Client: How does this starting minibinder sit on its target, an AMIN-like domain-containing protein from Nocardiaceae?

Target: MRIGSPPPKAPPSLVVPGTETNAPLPIAEVTAVAIEHLDDRSRVTYHLSGTGTVTWKVEYVSEAIRGGDNHVVDVNGSSILQIDIMGATALQQFPPIETSGGTISSVETALVSGEIVQSFVGTAAGRPEFQATGMESPGQIVVDVFYAPA

Starting binder: MRESDRRFYELFVLLRQLQAARSREERLRLFERFEEVAARYREAAEREGVPPNEEQVERLRAFFRAALQ

Predicted structure:
Amino acid sequence: MRIGSPPPKAPPSLVVPGTETNAPLPIAEVTAVAIEHLDDRSRVTYHLSGTGTVTWKVEYVSEAIRGGDNHVVDVNGSSILQIDIMGATALQQFPPIETSGGTISSVETALVSGEIVQSFVGTAAGRPEFQATGMESPGQIVVDVFYAPA
Amino acid sequence: MRESDRRFYELFVLLRQLQAARSREERLRLFERFEEVAARYREAAEREGVPPNEEQVERLRAFFRAALQ
Repeated sequence: MRIGSPPPKAPPSLVVPGTETNAPLPIAEVTAVAIEHLDDRSRVTYHLSGTGTVTWKVEYVSEAIRGGDNHVVDVNGSSILQIDIMGATALQQFPPIETSGGTISSVETALVSGEIVQSFVGTAAGRPEFQATGMESPGQIVVDVFYAPA
Repeated sequence: MRESDRRFYELFVLLRQLQAARSREERLRLFERFEEVAARYREAAEREGVPPNEEQVERLRAFFRAALQ
């Protein structure tokens, strides 16, 4: 699985694609969504399995509008972070997560098309700083939502 | 789906096409299209009041640059 990574550290001895057939690329799967409350942040982790290129985008939005059917998701939180994971499917439904004691109050995650998984994260305070990181072995997209500076 | 979401997804689709490209000429055409779509993504995000995810766009661009070396 490849998560929107820059080229490898060594110059890629990339297989030159011009000699291969145009076979469909494999597609990754979001298999789980997990939350941790840490000393300086809360963390949501999207676990990925399978192979294929995955990318993601994260931003604050004023309203959680689910792609596909455009319904408004009632997200518990002072602000709403939208995470779009592209190149991944989901074969299971993810129950809404409600939590307390950290910077994240809620997480609602769903497949919105065959290869876009969308998640809305409700924050406990208005627009805290966040960081999103892609990881391999195992595949993960990790979104950290930090406490405000003192 | 917001316009900026759709445009960002188009960037990803172009990356998938790059991975299947069979010639340098095709890779160059895909890169030109990528830059066009990246500009439209930025414009849409700005109109929507959402800061563009520039670091993620740069990560995608790096794949194109590597494939064209």

Consultant: All structures and binding outcomes here are computed, not measured. The binder's first helix lies across the target's strands, with Phe8, Tyr9 and Phe12 around target Met86. Binder Asp5 and Arg16 form salt bridges with target Lys57 and Glu115, respectively. Binder Asn53 and Gln56 hydrogen-bond to the target backbone at Val58 and Trp56.

Client: The first trial changes binder phenylalanine 12 to leucine and alanine 62 to valine. Does binding improve?

Consultant: No, predicted binding declines sharply, with no reliable pose. Phe12 covers target Thr53, Thr55, Met86 and Gly87, while Ala62 makes no lasting contact. Leucine may be too small for that patch, but valine could share the blame.

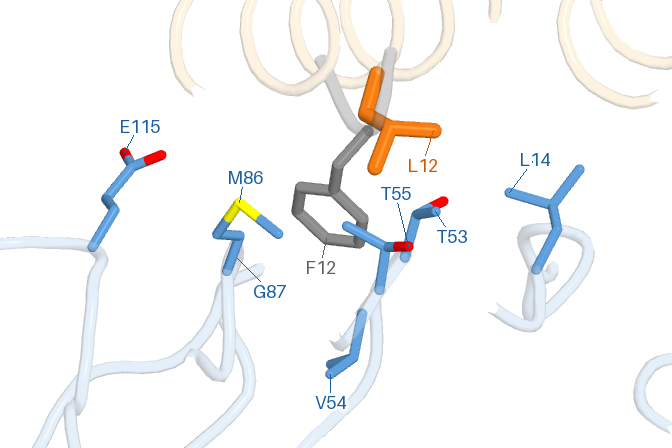
Phenylalanine 12 to leucine near target Thr55 and Met86, with the old side chain gray, the new orange and target residues blue. Each close-up shows one of several predicted models, with close polar atoms joined by dashes; the description keeps to bonds found in a majority of the models.

Client: Does binding get worse or better with glutamine 19 to tyrosine?

Consultant: Much worse, most likely. The parent sequence's Gln19 touches target Leu25 and hydrogen-bonds to Thr53. The bulkier ring may not fit this arrangement, though the variant's placement is too uncertain to tell.

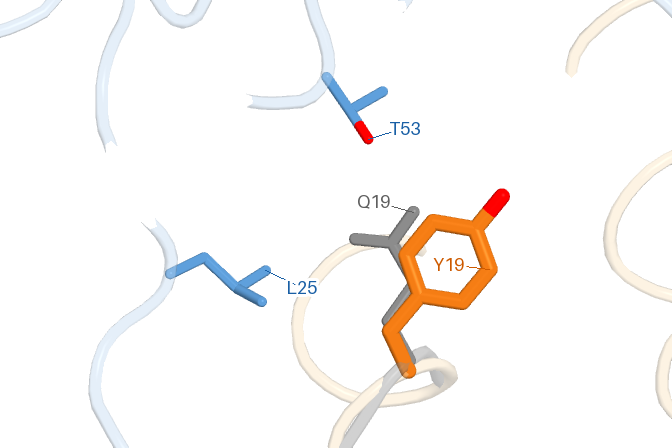
Glutamine 19 to tyrosine, overlaid on the earlier pose, near target Leu25 and Thr53.

Client: What happens when the binder carries phenylalanine 63 to alanine?

Consultant: Binding probably deteriorates badly, and no dependable pose emerges. Phe63 rests against target Gly4. Alanine presumably loses that cover, and may also weaken the binder's own core.

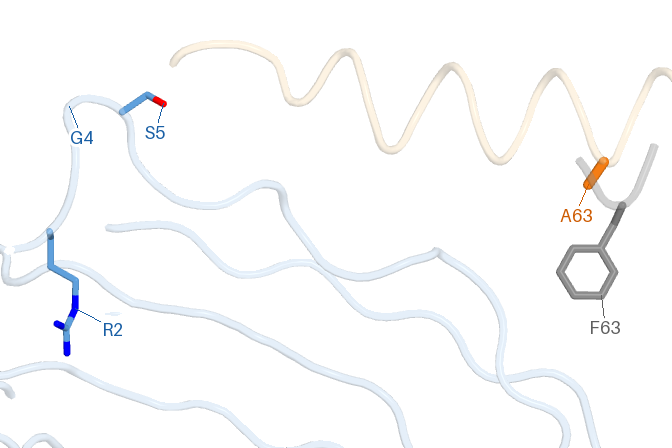
Phenylalanine 63 to alanine near target Arg2, Gly4 and Ser5.

Client: Does glutamine 19 to histidine, with arginine 27 to threonine, improve or spoil binding?

Consultant: It is predicted to spoil it severely, leaving the pose unresolved. Binder Arg27 has no persistent target contact, so losing Gln19's bond to target Thr53 is a plausible but unisolated cause.

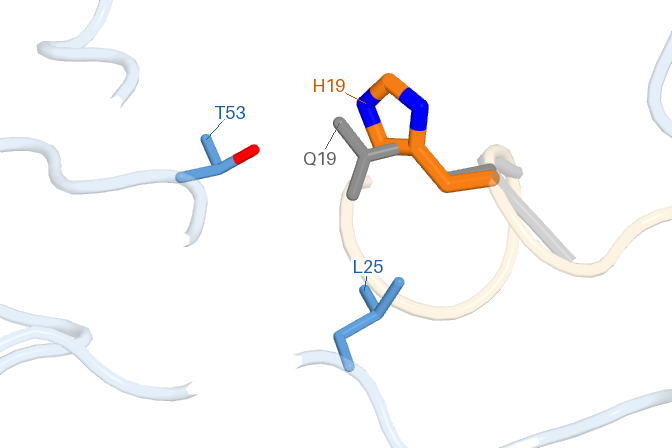
Glutamine 19 to histidine, overlaid on the earlier pose, near target Leu25 and Thr53.

Client: Does glutamine 19 to tyrosine, with proline 51 to valine, make the association less stable?

Consultant: No, the modelled association becomes more stable, and both mutations enter the parent sequence. The pose shifts, and Tyr19 lies against target Arg2, Pro7 and Thr53. Binder Tyr41 gains a hydrogen bond to target Glu59, and binder Phe63 reaches target Pro6 and Pro7. Since Tyr19 alone fares badly, Val51 makes the difference here, despite only grazing target Glu59. Replacing the rigid proline perhaps lets the loop adjust.

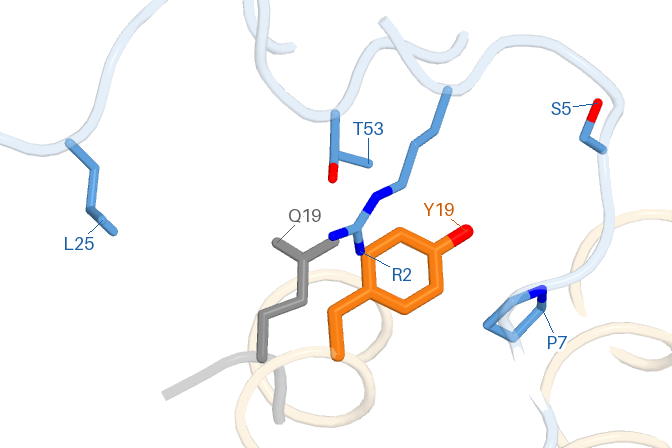
Glutamine 19 to tyrosine near target Arg2, Pro7, Leu25 and Thr53.

Client: Would valine 13 to arginine, with asparagine 53 to aspartate, bind less well than the parent sequence?

Consultant: No, it is expected to bind better, and both are kept. Binder Asp53 retains the bond to target Val58's backbone and now meets target Lys57, whose positive charge should suit it. Binder Tyr9 switches its hydrogen bond from target Glu115 to Asp84. Position 13 has no regular contact either way, but neither mutation is tried alone.

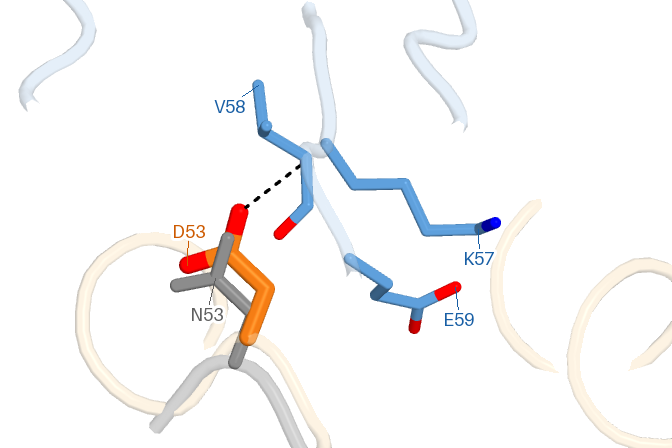
Asparagine 53 to aspartate near target Lys57, Val58 and Glu59.

Client: Does phenylalanine 8 to tyrosine, with glutamine 56 to threonine, improve binding?

Consultant: No, computed binding falls steeply, with no trustworthy pose. Phe8 sits against target Lys57 and Met86, where an added hydroxyl may be hard to bury. Threonine may also be too short to copy Gln56's bond to target Trp56's backbone. Either could be responsible.

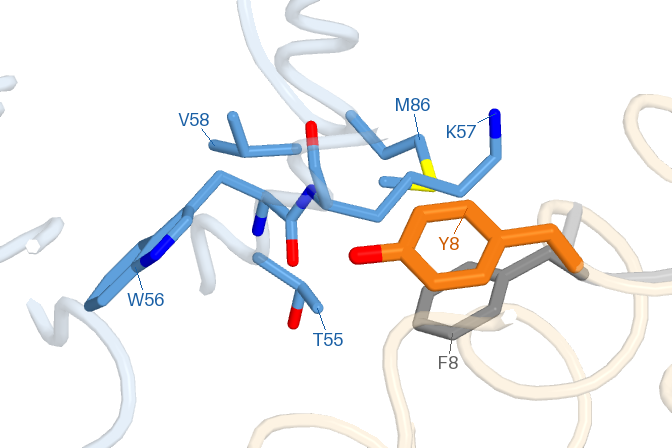
Phenylalanine 8 to tyrosine, overlaid on the earlier pose, near target Lys57 and Met86.

Client: Is binding worse or better with aspartate 5 to glutamine?

Consultant: Far worse, in the prediction. Gln5 keeps the hydrogen bond to target Gln82 but loses the salt bridge to Lys57. The pose moves, and binder Tyr41 and Val50 lose interactions with target Glu59. The bridge apparently outweighs any repulsion from target Glu59 and Asp84.

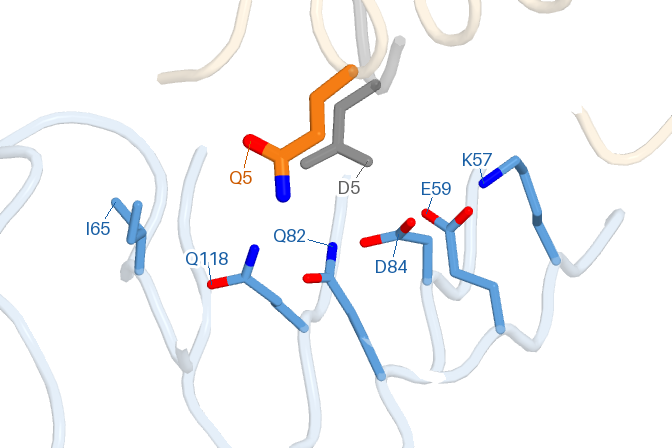
Aspartate 5 to glutamine near target Lys57, Glu59, Gln82 and Asp84.

Client: What happens with tyrosine 41 to lysine and valine 50 to asparagine?

Consultant: Binding probably suffers greatly. Both original residues lean on target Glu59, with Tyr41 also hydrogen-bonding to it. In the shifted pose, neither replacement holds on to the target. Lysine's opposite charge seems no substitute for that close fit, though the two effects cannot be separated.

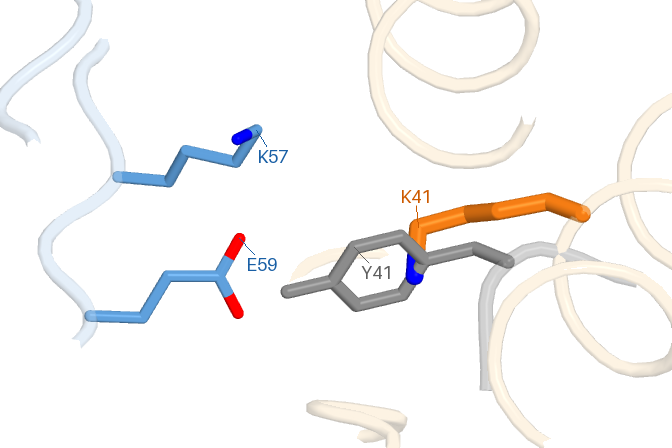
Tyrosine 41 to lysine near target Lys57 and Glu59.

Client: Does phenylalanine 12 to tyrosine, with tyrosine 19 to histidine, help or spoil binding?

Consultant: It seems to do neither in the predictions, so the parent sequence stays. The pose shifts, and Tyr12 gives up target Thr53 and Thr55, keeps Met86 and Gly87, and hydrogen-bonds to Glu115. His19 trades target Pro7 and Thr53 for Leu25. Gains and losses may cancel.

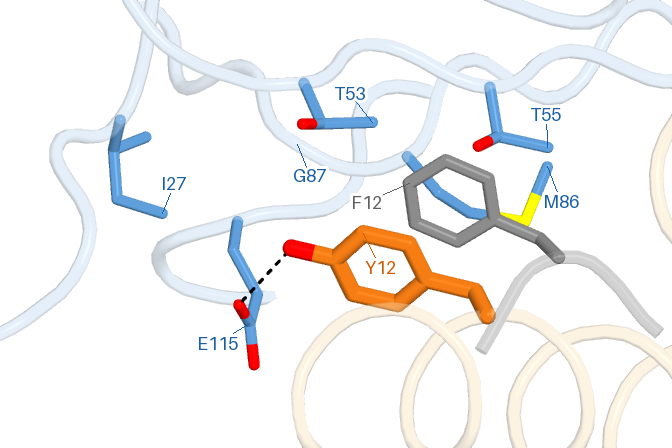
Phenylalanine 12 to tyrosine near target Thr55, Met86, Gly87 and Glu115.

Client: Does arginine 22 to alanine, with glutamine 56 to asparagine, destabilize the association?

Consultant: Yes, the predicted association is much less stable. Asn56 keeps the backbone bond to target Trp56 but no longer nestles against it. The shorter side chain may pull the binder out of place, as contacts with target Thr53 and Glu59 are lost. Position 22 stays clear of the target, yet could matter indirectly.

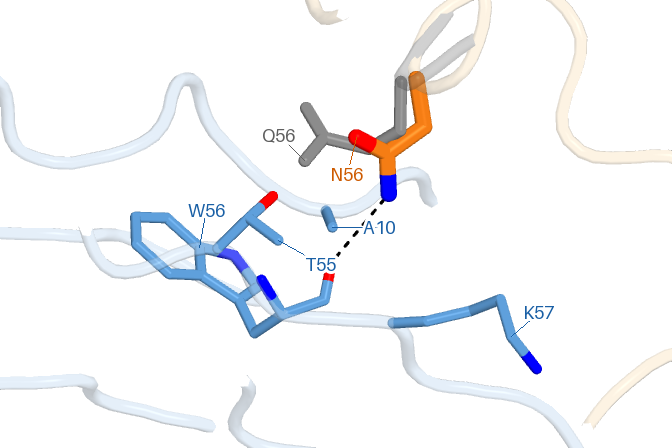
Glutamine 56 to asparagine, with the old binder overlaid on the new pose, near target Trp56 and Lys57.

Client: Would aspartate 5 to arginine, with glutamine 56 to isoleucine, bind less well?

Consultant: Yes, far less well, as modelled. Arg5 forms salt bridges with target Glu59 and Asp84 instead of Lys57. Ile56 leaves target Trp56 for Pro12, and the pose shifts. This fits a need for the Lys57 bridge, although isoleucine may contribute.

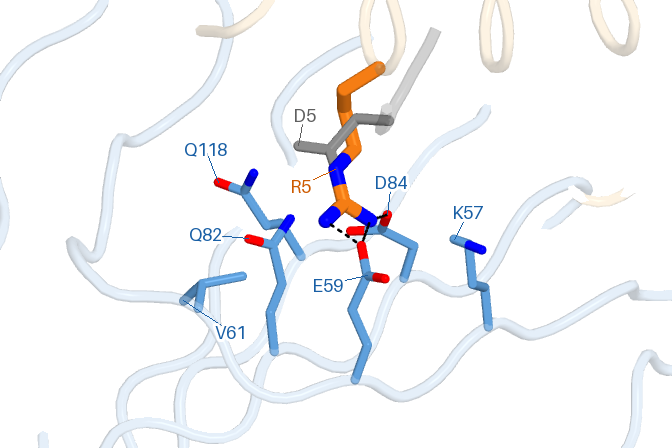
Aspartate 5 to arginine near target Lys57, Glu59 and Asp84.

Client: Does changing tyrosine 9 to tryptophan and tyrosine 19 to tryptophan improve binding?

Consultant: No, predicted binding drops heavily, and no credible placement is found. Tyr9 fits among target Asp84, Met86 and Ile116, hydrogen-bonding to Asp84, while Tyr19 touches target Pro7 and Thr53. Tryptophan lacks the hydroxyl and might crowd either site.

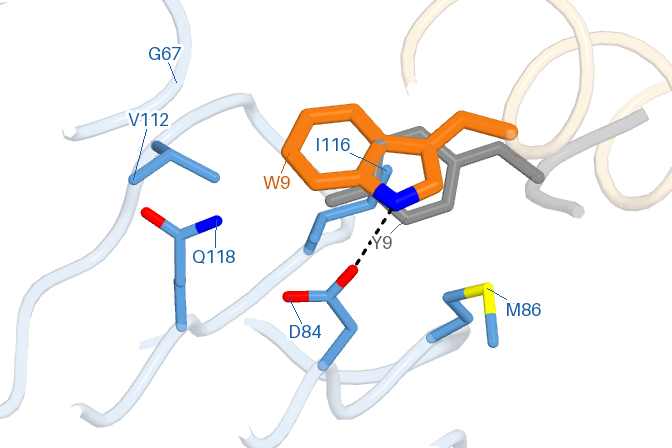
Tyrosine 9 to tryptophan near target Asp84, Met86, Ile116 and Gln118.

Client: Does binding get worse or better with glutamine 56 to glycine?

Consultant: Better, most likely, and the parent sequence takes it on. Gly56 only brushes target Trp56, but binder Arg59 takes over the backbone hydrogen bond and touches target Gly4, while binder Phe63 reaches target Thr53. Removing the side chain seems to make room for helix 3 to settle, which threonine, asparagine and isoleucine may not allow.

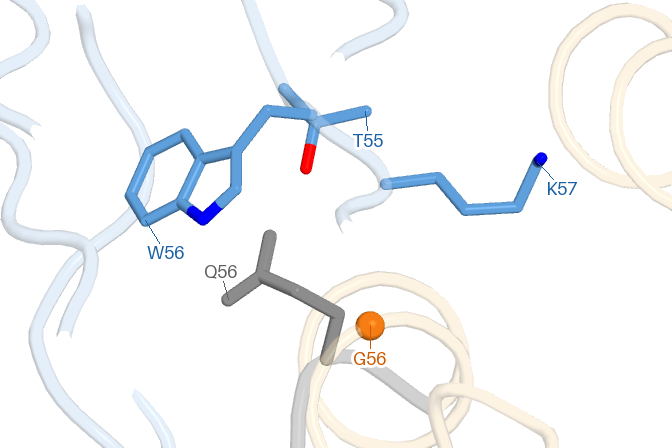
Glutamine 56 to glycine near target Thr55, Trp56 and Lys57.

Client: What happens with glutamate 36 to glutamine and glutamate 58 to glutamine?

Consultant: Binding probably stays level, and neither is adopted. Neither binder position engages the target consistently before or after, so their charges appear to matter little.

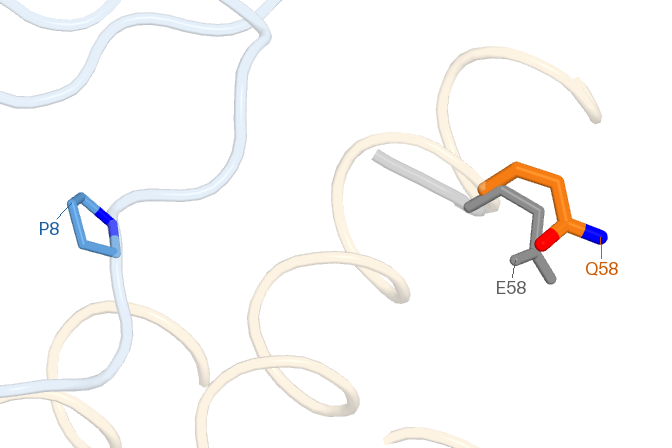
Glutamate 58 to glutamine near target Pro8.

Client: Does the binder's arginine 2 to glutamine improve or spoil binding?

Consultant: Neither, by the predictions, and it is not retained. Binder Arg2 touches target Val61 and hydrogen-bonds to Glu63's backbone, whereas Gln2 merely skims target Ile65. Those loop contacts look dispensable.

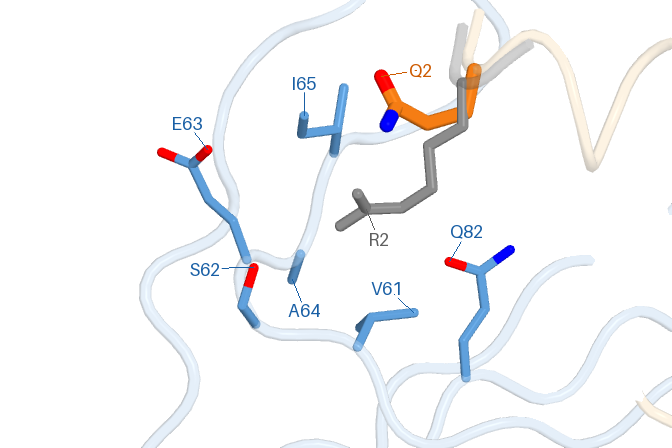
Arginine 2 to glutamine near target Val61, Glu63 and Ile65.

Client: Does arginine 2 to lysine, with leucine 60 to methionine, make the association less stable?

Consultant: No, computed stability is about the same, so the parent sequence stands. Lys2 exchanges the loop contacts for a hydrogen bond to target Gln82. Met60 rests on target Thr55 as leucine does, while binder Phe63 loses target Thr53. These conservative changes seem tolerated.

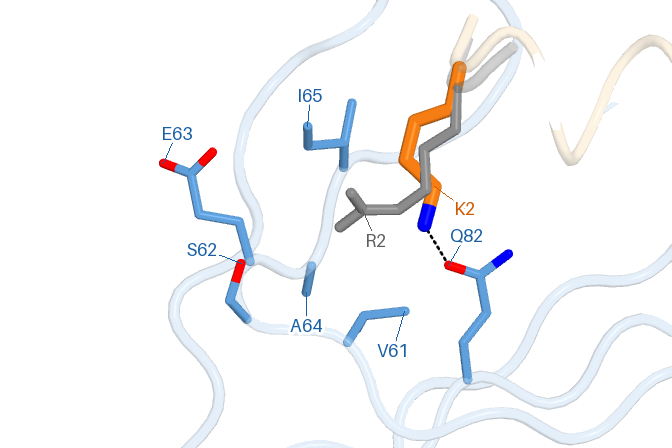
Arginine 2 to lysine near target Val61, Glu63 and Gln82.

Client: Which design is best overall?

Consultant: The one carrying Arg13, Tyr19, Val51, Asp53 and Gly56. It is predicted to bind far better than the start, with a confidently modelled interface.

Final binder: MRESDRRFYELFRLLRQLYAARSREERLRLFERFEEVAARYREAAEREGVVPDEEGVERLRAFFRAALQ

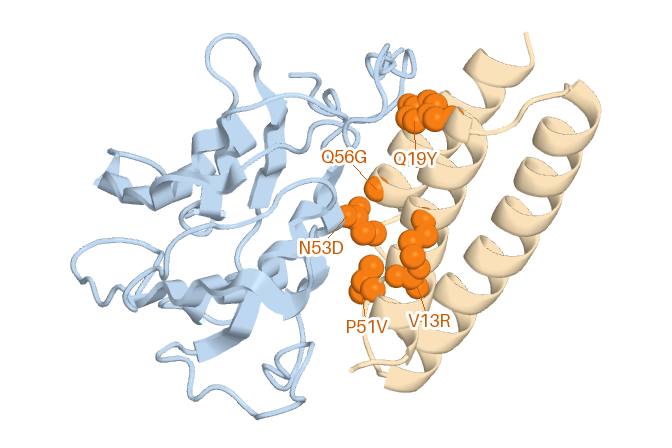
The final complex, with the target pale blue, the binder pale orange and side chains that differ from the start as orange spheres.

Client: What does this target want from a binder?

Consultant: The predictions favor aromatic cover around target Met86, supplied by binder Phe8, Tyr9 and Phe or Tyr at 12, with Tyr9 hydrogen-bonding to target Asp84 and Gln118. They favor acidic side chains beside target Lys57, most clearly binder Asp5 and probably Asp53, and binder Tyr41 and Val50 against target Glu59. On helix 3, they favor a large ring at 63 and glycine at 56, which seems to let Arg59 reach target Trp56's backbone. Binder Tyr19 helps only in company with Val51, and neither is a steady contact in the final model, while positions 2, 36 and 58 look tolerant.

The clearest things to avoid are removing Asp5's charge, shrinking Phe63, and introducing Tyr19 alone. With less certainty, because the mutations come in pairs, the predictions also disfavor Leu12, Tyr8, Lys41 or Asn50, tryptophan at 9 or 19, and threonine, asparagine or isoleucine at 56.